On this nitrate reductase from Bacilli, the binder covered a patch made of a short helix, the strands beside it and some neighbouring loops. The patch offered a few hydrophobic side chains among many charged ones, notably arginines and lysines. The binder was a 64-residue minibinder that laid its strands against this surface.

The target sequence: MKQRNTTQNTKIICHNEYNPLKQVIVAPPKYMEIKDVINTTQRHYLEENIDTDIALEQHQQFVHTLETEGVEVIQFEARKALNEQVFTRDIGFTIGEELFIASLKKDLRKPEELVLKEWLNEQRIPYQDIKVAPIEGGDVIIDNNKIWVGVSDRTSLRAIHFLKETLPAYEIIPVRLRQDILHLDCTFNIISEDTAIIFRQGIDKEVYKKIKKTYQNLIEVTVEEQFTMGPNVLSIGNKKLISLPENKRLNDVLRQHGFQVLEVEFSEIIKSGGSFRCCSLPLVRE

The starting binder: MIITLDLSAFTEEFDMVKLKASDGDDVYAYYLPYIDDDGDNMALIEVEDEDDNLLASVYVNLDN

The predicted pose of the binder on its target:
């Protein structure tokens, strides 16, 4: 049974990854640290752990950039027990007019589902709770009638099939990832109707062929750019992208394809395995 | 463990059927069709247990 609350202030709507972003949920990295290693990037940085003061400043610049561009930013209150809370992309996803609560794989992150549910209940925003198997929003990439879903250690085929049954009007496309890839959005991101960023080596060969046939402009990243989260840019609409300054070659290529690239320092936050897309949960794109 | 699967049970491009293994356990078989480089109609069949552990991954030529 779907949980429903009367919508009061916001009509939820996202049809794709690149329409103008109007409303987004973020959470500040106040208690961010690598405690229990839950991905390969965190393993790399365990001995050079996150400087929280720098992470907070970088996140504040991210929020400021969003607000300057006209995006309404909803900042969840940081909770001491939720050291991964900054990665709001994972806790839910908006498909059309429906909001879904993720089923997070890692026990340390599961309480983040409740934070989202509590906020949605307070706002009287209806949502659907996915409980059958793990699925994380970092694996869910939406492009109008197509939904690309990563098959990963965090998102199961069973959950993807449940999503297919729930959304019969959509083409649900499972994307098997290389074992060491955390989420689909670490390897693939759709930034306009005809353009996507991809780390080819992280995706199943046969699905890559389907992606290549679907998007006229496919911008491939290097191994180094994948490690620095190159695909994980945030599209805010009107061909504007928020991206890391470290990915200089990628950013130049994006500009050559007609995108405006807004560079924001995020070096401390990417140590935990996520960048701008990972740190944002869109509620409204129109 | 022996898992018997009739491919005609799949009716959609991405599909799943629930089966009983020879030992009585429930397993879930997923059908992921594609066309290979030679133009052959292929499918990847992935079988998982109730805890989503991969039990088998098999490539099948659908034209044979």
């Amino acid at each position: 049974m779907k949980q429903r609350n009367t919508t009061q202030n916001t009509k939820i709507i996202c049809h794709n990854e690149y329409n103008p972003l109007k409303q987004v949920i973020v959470a500040p990295p106040k208690y961010m640290e690598i405690k229990d290693v839950i991905n390969t990037t965190q393993r790399h940085y365990l001995e050079e752990n996150i400087d929280t003061d720098i992470a907070l400043e970088q996140h504040q610049q991210f929020v400021h950039t969003l607000e300057t561009e006209g995006v309404e930013v909803i900042q969840f209150e940081a909770r001491k027990a939720l050291n991964e809370q900054v990665f709001t992309r994972d806790i839910g996803f908006t498909i059309g007019e429906e909001l879904f609560i993720a089923s997070l794989k890692k026990d340390l992150r599961k309480p983040e589902e409740l934070v989202l549910k509590e906020w949605l209940n307070e706002q009287r925003i209806p949502y659907q709770d996915i409980k059958v198997a793990p699925i994380e929003g970092g694996d869910v990439i939406i492009d109008n009638n197509k939904i690309w879903v990563g098959v990963s250690d965090r998102t199961s085929l069973r959950a993807i099939h449940f999503l297919k049954e729930t959304l019969p009007a959509y083409e649900i496309i499972p994307v098997r990832l290389r074992q060491d890839i955390l989420h689909l959005d670490c390897t693939f991101n759709i930034i306009s109707e005809d353009t996507a960023i991809i780390f080819r080596q992280g995706i199943d060969k046969e699905v890559y062929k389907k992606i290549k046939k679907t998007y006229q402009n496919l911008i491939e990243v290097t191994v180094e750019e994948q490690f620095t989260m190159g695909p994980n840019v945030l599209s805010i609409g009107n061909k504007k992208l928020i991206s890391l300054p470290e990915n200089k070659r990628l950013n130049d290529v994006l500009r050559q394809h007609g995108f405006q690239v807004l560079e924001v320092e995020f070096s401390e936050i990417i140590k935990s395995g996520g960048s701008f897309r990972c740190c944002s949960l869109p509620l409204v794109r129109e | 463990m022996i898992i018997t699967l009739d491919l005609s049970a799949f009716t959609e491009e991405f599909d799943m059927v629930k089966l009983k293994a020879s030992d009585g356990d429930d397993v879930y078989a997923y059908y992921l069709p594609y066309i290979d480089d030679d133009g052959d109609n292929m499918a990847l069949i992935e079988v998982e247990d109730e805890d989503d552990n991969l039990l088998a991954s098999v490539y099948v030529n659908l034209d044979n």

All the structures and binding outcomes here came from computation, and none was measured. Each variant was built on the running best and compared with it. Residues numbered up to 64 belong to the binder, and those above 100 to the target.

With Glu13Asp + Phe14Tyr, the binder was predicted to grip the target far worse. Phe14, on the first strand, had nestled among the target's Leu157, Ile160, His161, Lys164 and Pro174, while Glu13, in a loop, sat near the like-charged Glu171. The variant had no reliable placement. A hydroxyl may be unwelcome in that largely hydrophobic niche, though the shorter acid could share the blame.

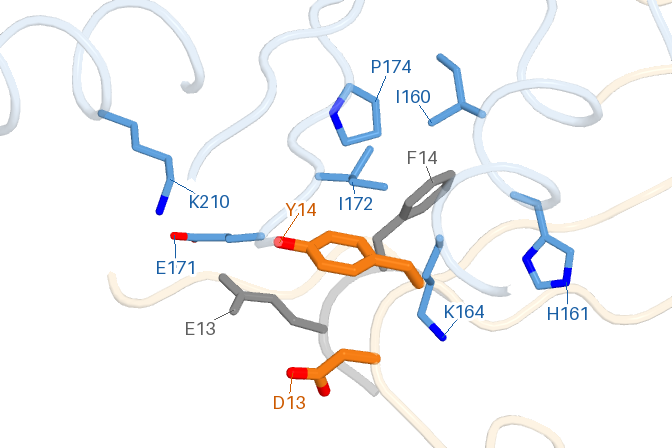
Phe14Tyr and Glu13Asp near target Ile160, His161, Lys164, Glu171 and Pro174, with old side chains gray, new ones orange and target residues blue. Here and below, any dashes link polar atoms that lie close in one sampled model; only those that persist from model to model count as bonds in the text.

The Tyr30Gln + Asp52Pro variant was a weaker predicted binder than the running best. On the second strand, Tyr30 had touched Leu157 and Arg158 and hydrogen-bonded to the latter's backbone; glutamine kept only Leu157. Proline at loop position 52 rested against Pro134 and Ser156 but could not replace the aspartate's salt bridge to Arg158. Both mutations thus let go of the same arginine, and the binder shifted.

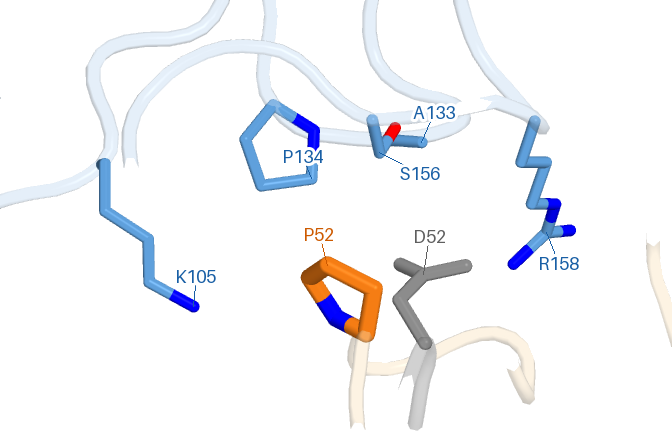
Asp52Pro beside target Pro134, Ser156 and Arg158.

Of the running best and the Phe14His + Met16Gly variant, the better modelled binder was the running best, by far. No dependable pose emerged. Histidine is smaller and more polar than phenylalanine, and glycine removed the side chain that had leaned on His161, so the first strand probably lost much of its hydrophobic hold.

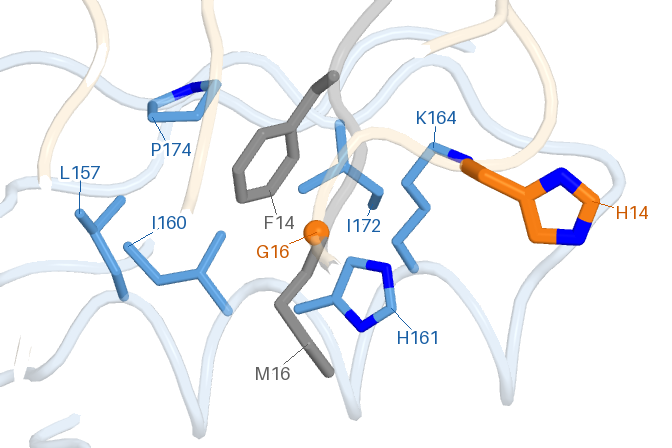
Phe14His and Met16Gly, overlaid on the earlier pose, with target Leu157, Ile160, His161 and Pro174.

Next came Met16Glu + Glu50Ala, and predicted affinity worsened sharply. A charge replaced the methionine against His161, and the variant could not be placed with confidence. Loop residue Glu50 had bonded to Arg158 through its backbone, which alanine also has, so that contact alone did not explain the loss.

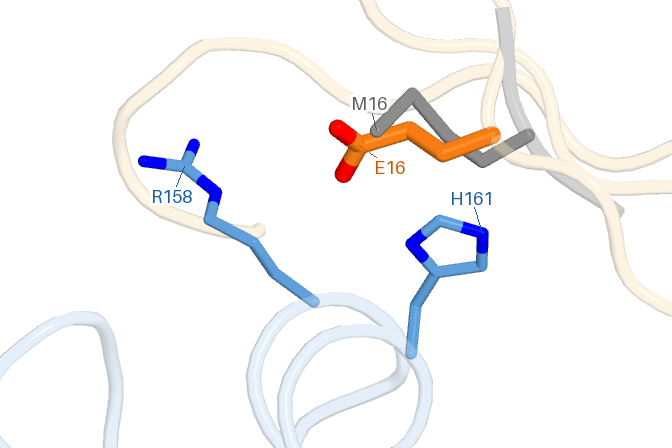
Met16Glu, overlaid on the earlier pose, near target Arg158 and His161.

With Glu46Gln + Glu50Gln, the binder was expected to hold the target less well. Glu46, on the third strand, had formed a salt bridge with Arg176. In a shifted pose, Gln46 instead touched Leu157 and bonded to its backbone, while Gln50 made no lasting contact. Removing negative charge may have been costly opposite such a basic patch.

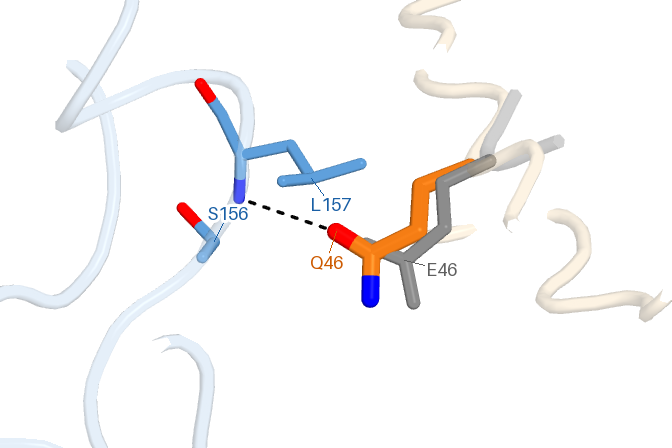
Glu46Gln with target Ser156 and Leu157, the old binder overlaid on the new pose.

The Tyr34Asn + Asp37Gln variant came out weaker than the running best in the predictions. At second-strand position 34, asparagine still touched Glu206, as tyrosine had, but offered less surface. In the following loop, neutral Gln37 gave up the salt bridge to Lys209. Either change could have cost binding.

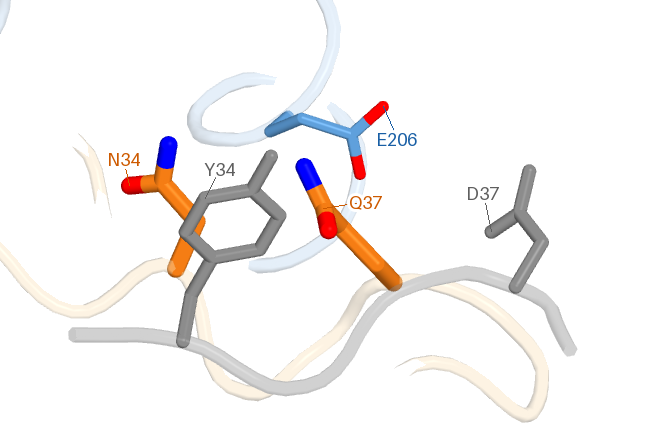
Asp37Gln and Tyr34Asn with target Glu206, the old binder overlaid on the new pose.

Between the running best and Ala9Asp + Glu48Gln, the better predicted binder was the variant. The mutated residues' contacts did not show why: loop position 9 stayed off the target, and third-strand position 48 only grazed Leu157, before and after. Elsewhere, Asp15 gained a hydrogen bond to His161 and Glu13 no longer crowded Glu171, although Glu12 and Phe14 lost touch with Lys164. This variant became the running best.

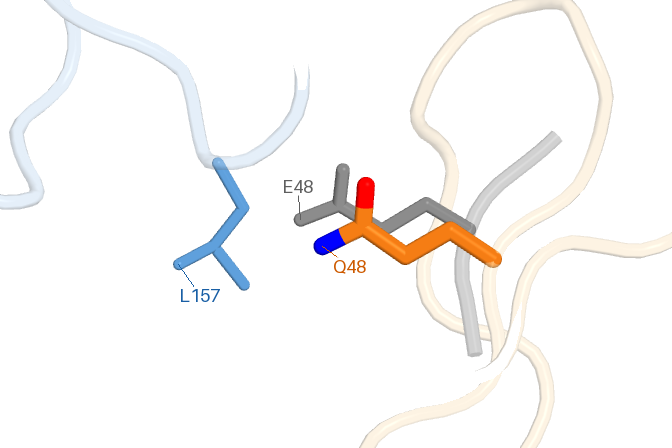
Glu48Gln beside target Leu157.

Tyr34Phe + Gln48Trp followed, and computed affinity improved greatly. The pose shifted, with Trp48 lying against Ala133 and Arg158, and Phe34 meeting Arg176 where tyrosine had met Glu206. Aromatic faces pair well with an arginine's flat, charged tip and its aliphatic stem, so both rings plausibly helped. Tyr30 also gained a hydrogen bond to Arg158 and Glu12 regained Lys164, while the Asp37–Lys209 and Glu46–Arg176 salt bridges disappeared. Both mutations were carried forward.

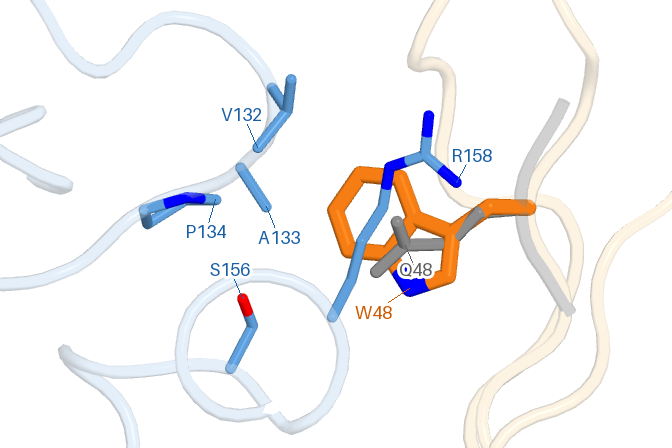
Gln48Trp with target Ala133, Pro134 and Arg158, the old binder overlaid on the new pose.

With Glu12Arg + Trp48Met, the modelled grip was much poorer. Reversing the charge at loop position 12 ended the salt bridge to Lys164. Methionine, lacking tryptophan's broad face, left Ala133 and Arg158 and merely brushed Arg176. The binder sat in a different pose, perhaps because it had lost both holds at once.

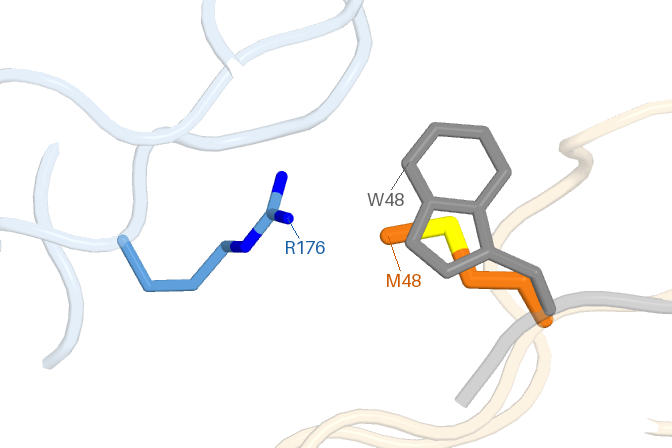
Trp48Met with target Arg176, the old binder overlaid on the new pose.

The Leu32Met + Asp52Glu variant was predicted to bind more weakly than the running best. Leu32, on the second strand, had covered Leu157 and Pro174; methionine kept Leu157 and traded Pro174 for Val151 and Arg176. Glu52 still touched Val132 but lost the salt bridge to Arg158, and Tyr30's hydrogen bond there went too. Keeping the charge was apparently not enough to keep the geometry.

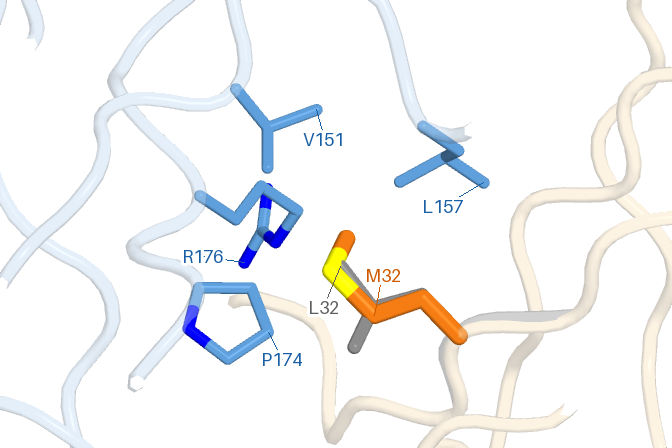
Leu32Met among target Val151, Leu157, Pro174 and Arg176.

Of the running best and Glu12Ile + Asp49Trp, the predictions strongly preferred the running best. Isoleucine could not pair with Lys164, and tryptophan put a bulky ring in a loop where aspartate had only skirted Arg158. With no trustworthy pose to inspect, the loss of two acids facing basic residues was only a possible explanation.

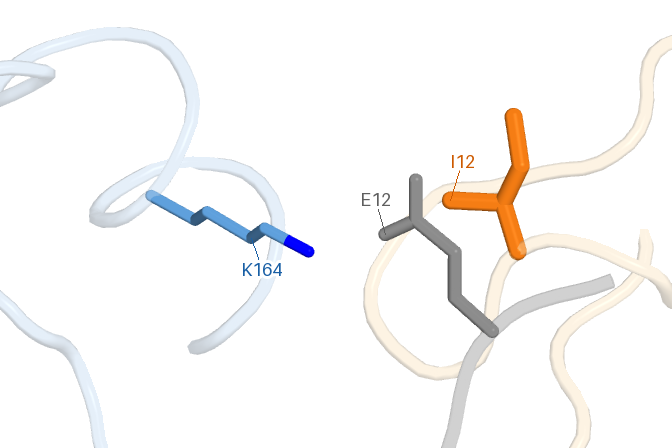
Glu12Ile, overlaid on the earlier pose, near target Lys164.

Then came Met16Glu + Trp48Tyr, and expected affinity dropped. Glu16 still touched His161, and Tyr48 still lay against Ala133 and Arg158; the one contact lost was between Asp52 and Val132. The smaller ring and the more polar residue at 16 may have made the same contacts less well.

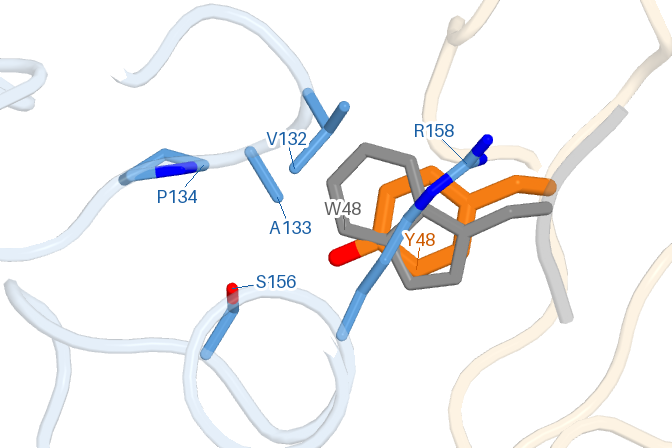
Trp48Tyr near target Val132, Ala133 and Arg158.

With Phe34Val + Asp36Glu, the binder was predicted to hold on far less tightly. Valine no longer reached Arg176. Further along the second strand, Asp36 had stayed clear of the target, but the longer glutamate came near Glu206, where like charges would repel. The pose shifted, and the binder's Leu44 and Glu46 came away from Leu157 and Ser156, respectively.

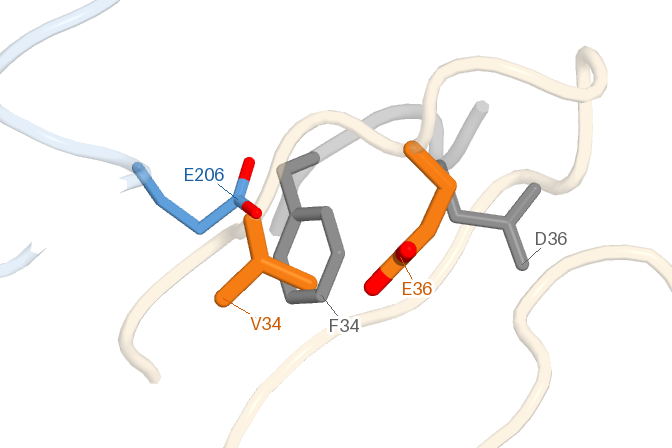
Phe34Val and Asp36Glu with target Glu206, the old binder overlaid on the new pose.

The Tyr30Leu + Trp48Tyr variant was a much weaker binder than the running best, as modelled. Tyr30 had spanned Leu157, Arg158 and His161 and hydrogen-bonded to Arg158. In a different pose, Leu30 touched Pro174 and Tyr48 touched Leu157, so neither held the arginine. Tyr48 had kept its place when paired with Met16Glu, which suggested that losing Tyr30 contributed to the rearrangement.

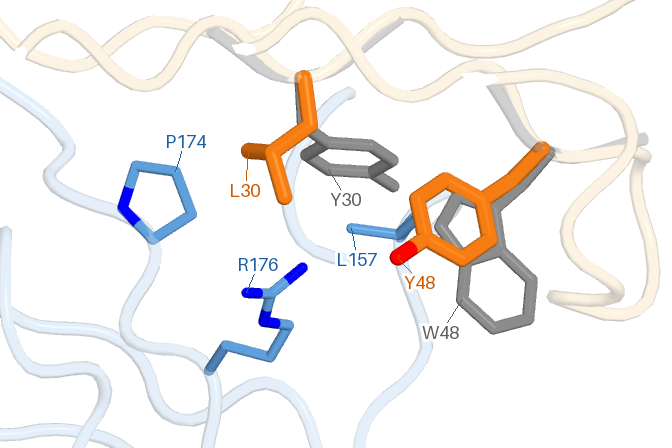
Tyr30Leu and Trp48Tyr with target Leu157, Pro174 and Arg176, the old binder overlaid on the new pose.

Between the running best and Tyr30Trp + Phe34Ala, the running best was the better computed binder by a wide margin. The binder took up another pose, with Trp30 leaving Arg158 and His161 to lie across Val151, Leu157, Pro174 and Arg176. Ala34 lost Arg176 and hardly reached Glu206. A bigger ring at 30 apparently could not make up for the tyrosine and phenylalanine removed.

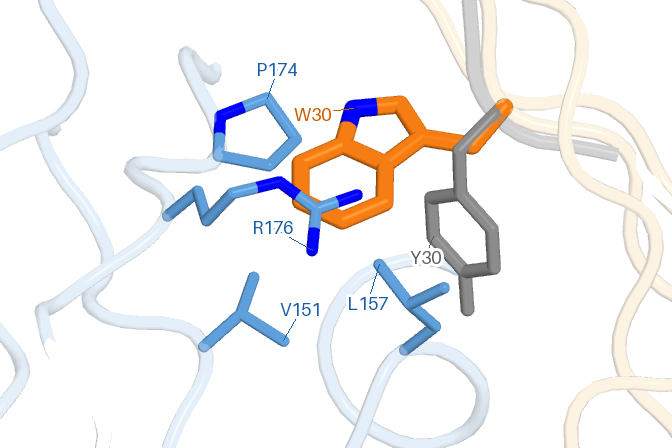
Tyr30Trp among target Val151, Leu157, Pro174 and Arg176, the old binder overlaid on the new pose.

Phe10Leu + Pro33Leu came next, and predicted affinity improved. Neither position made steady contact with the target, before or after, so any effect was presumably indirect. Proline lacks the backbone NH used in strand pairing, and replacing it may have steadied the second strand. Phe14's side chain returned to Lys164 and Asp15 again bonded to His161, while the Glu12 salt bridge, Tyr30's hydrogen bond and Asp52's contact with Val132 lapsed. Both mutations were kept.

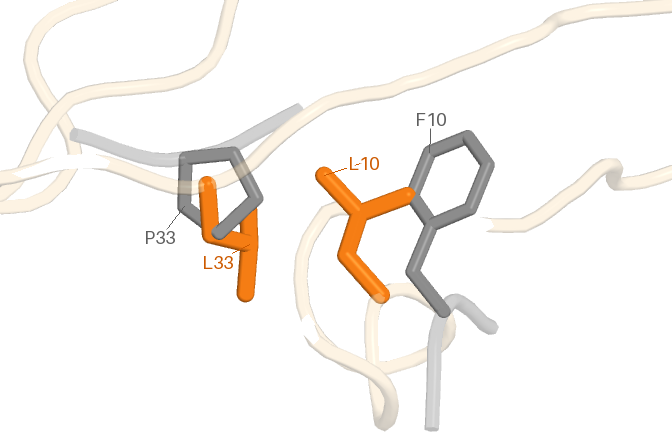
Phe10Leu and Pro33Leu, with no target residue close enough to be drawn.

That variant was the best overall, with a confidently modelled interface and far stronger predicted binding than the start. It differed from the starting binder by Ala9Asp + Phe10Leu + Pro33Leu + Tyr34Phe + Glu48Trp.

The final sequence: MIITLDLSDLTEEFDMVKLKASDGDDVYAYYLLFIDDDGDNMALIEVWDEDDNLLASVYVNLDN

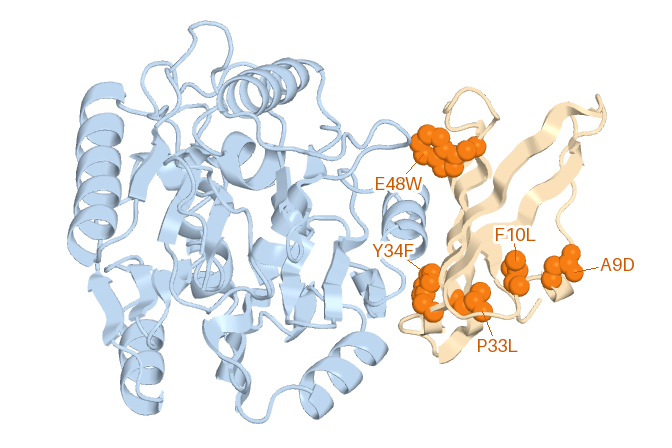
The final complex, with the target pale blue, the binder pale orange and side chains that differ from the start as orange spheres.

Since mutations came in pairs, the lessons for single positions remained inferences. The predictions favored a hydrophobic centre over the target's Leu157, Ile160, His161 and Pro174, supplied by the binder's Phe14, Met16, Tyr30, Leu32 and Leu44. They also favored aromatic rings against the arginines: tyrosine at 30 and tryptophan at 48 on Arg158, and phenylalanine at 34 on Arg176. Acids completed the interface, with Asp52 pairing with Arg158, Asp37 with Lys205, Asp15 bonding to His161, and Glu46 bonding to the backbone of Leu157 and Arg158.

The predictions went against variants with more polar residues at 14 or 16, small side chains at 34, any tested substitute for Tyr30 or Trp48, or a longer acid at 36 reaching toward Glu206. Variants that replaced Glu12 fared badly too, even though its salt bridge was absent from the final model. Above all, the modelled target favored a binder that covered its hydrophobic patch and held Arg158 with both aromatic rings and a well-placed aspartate.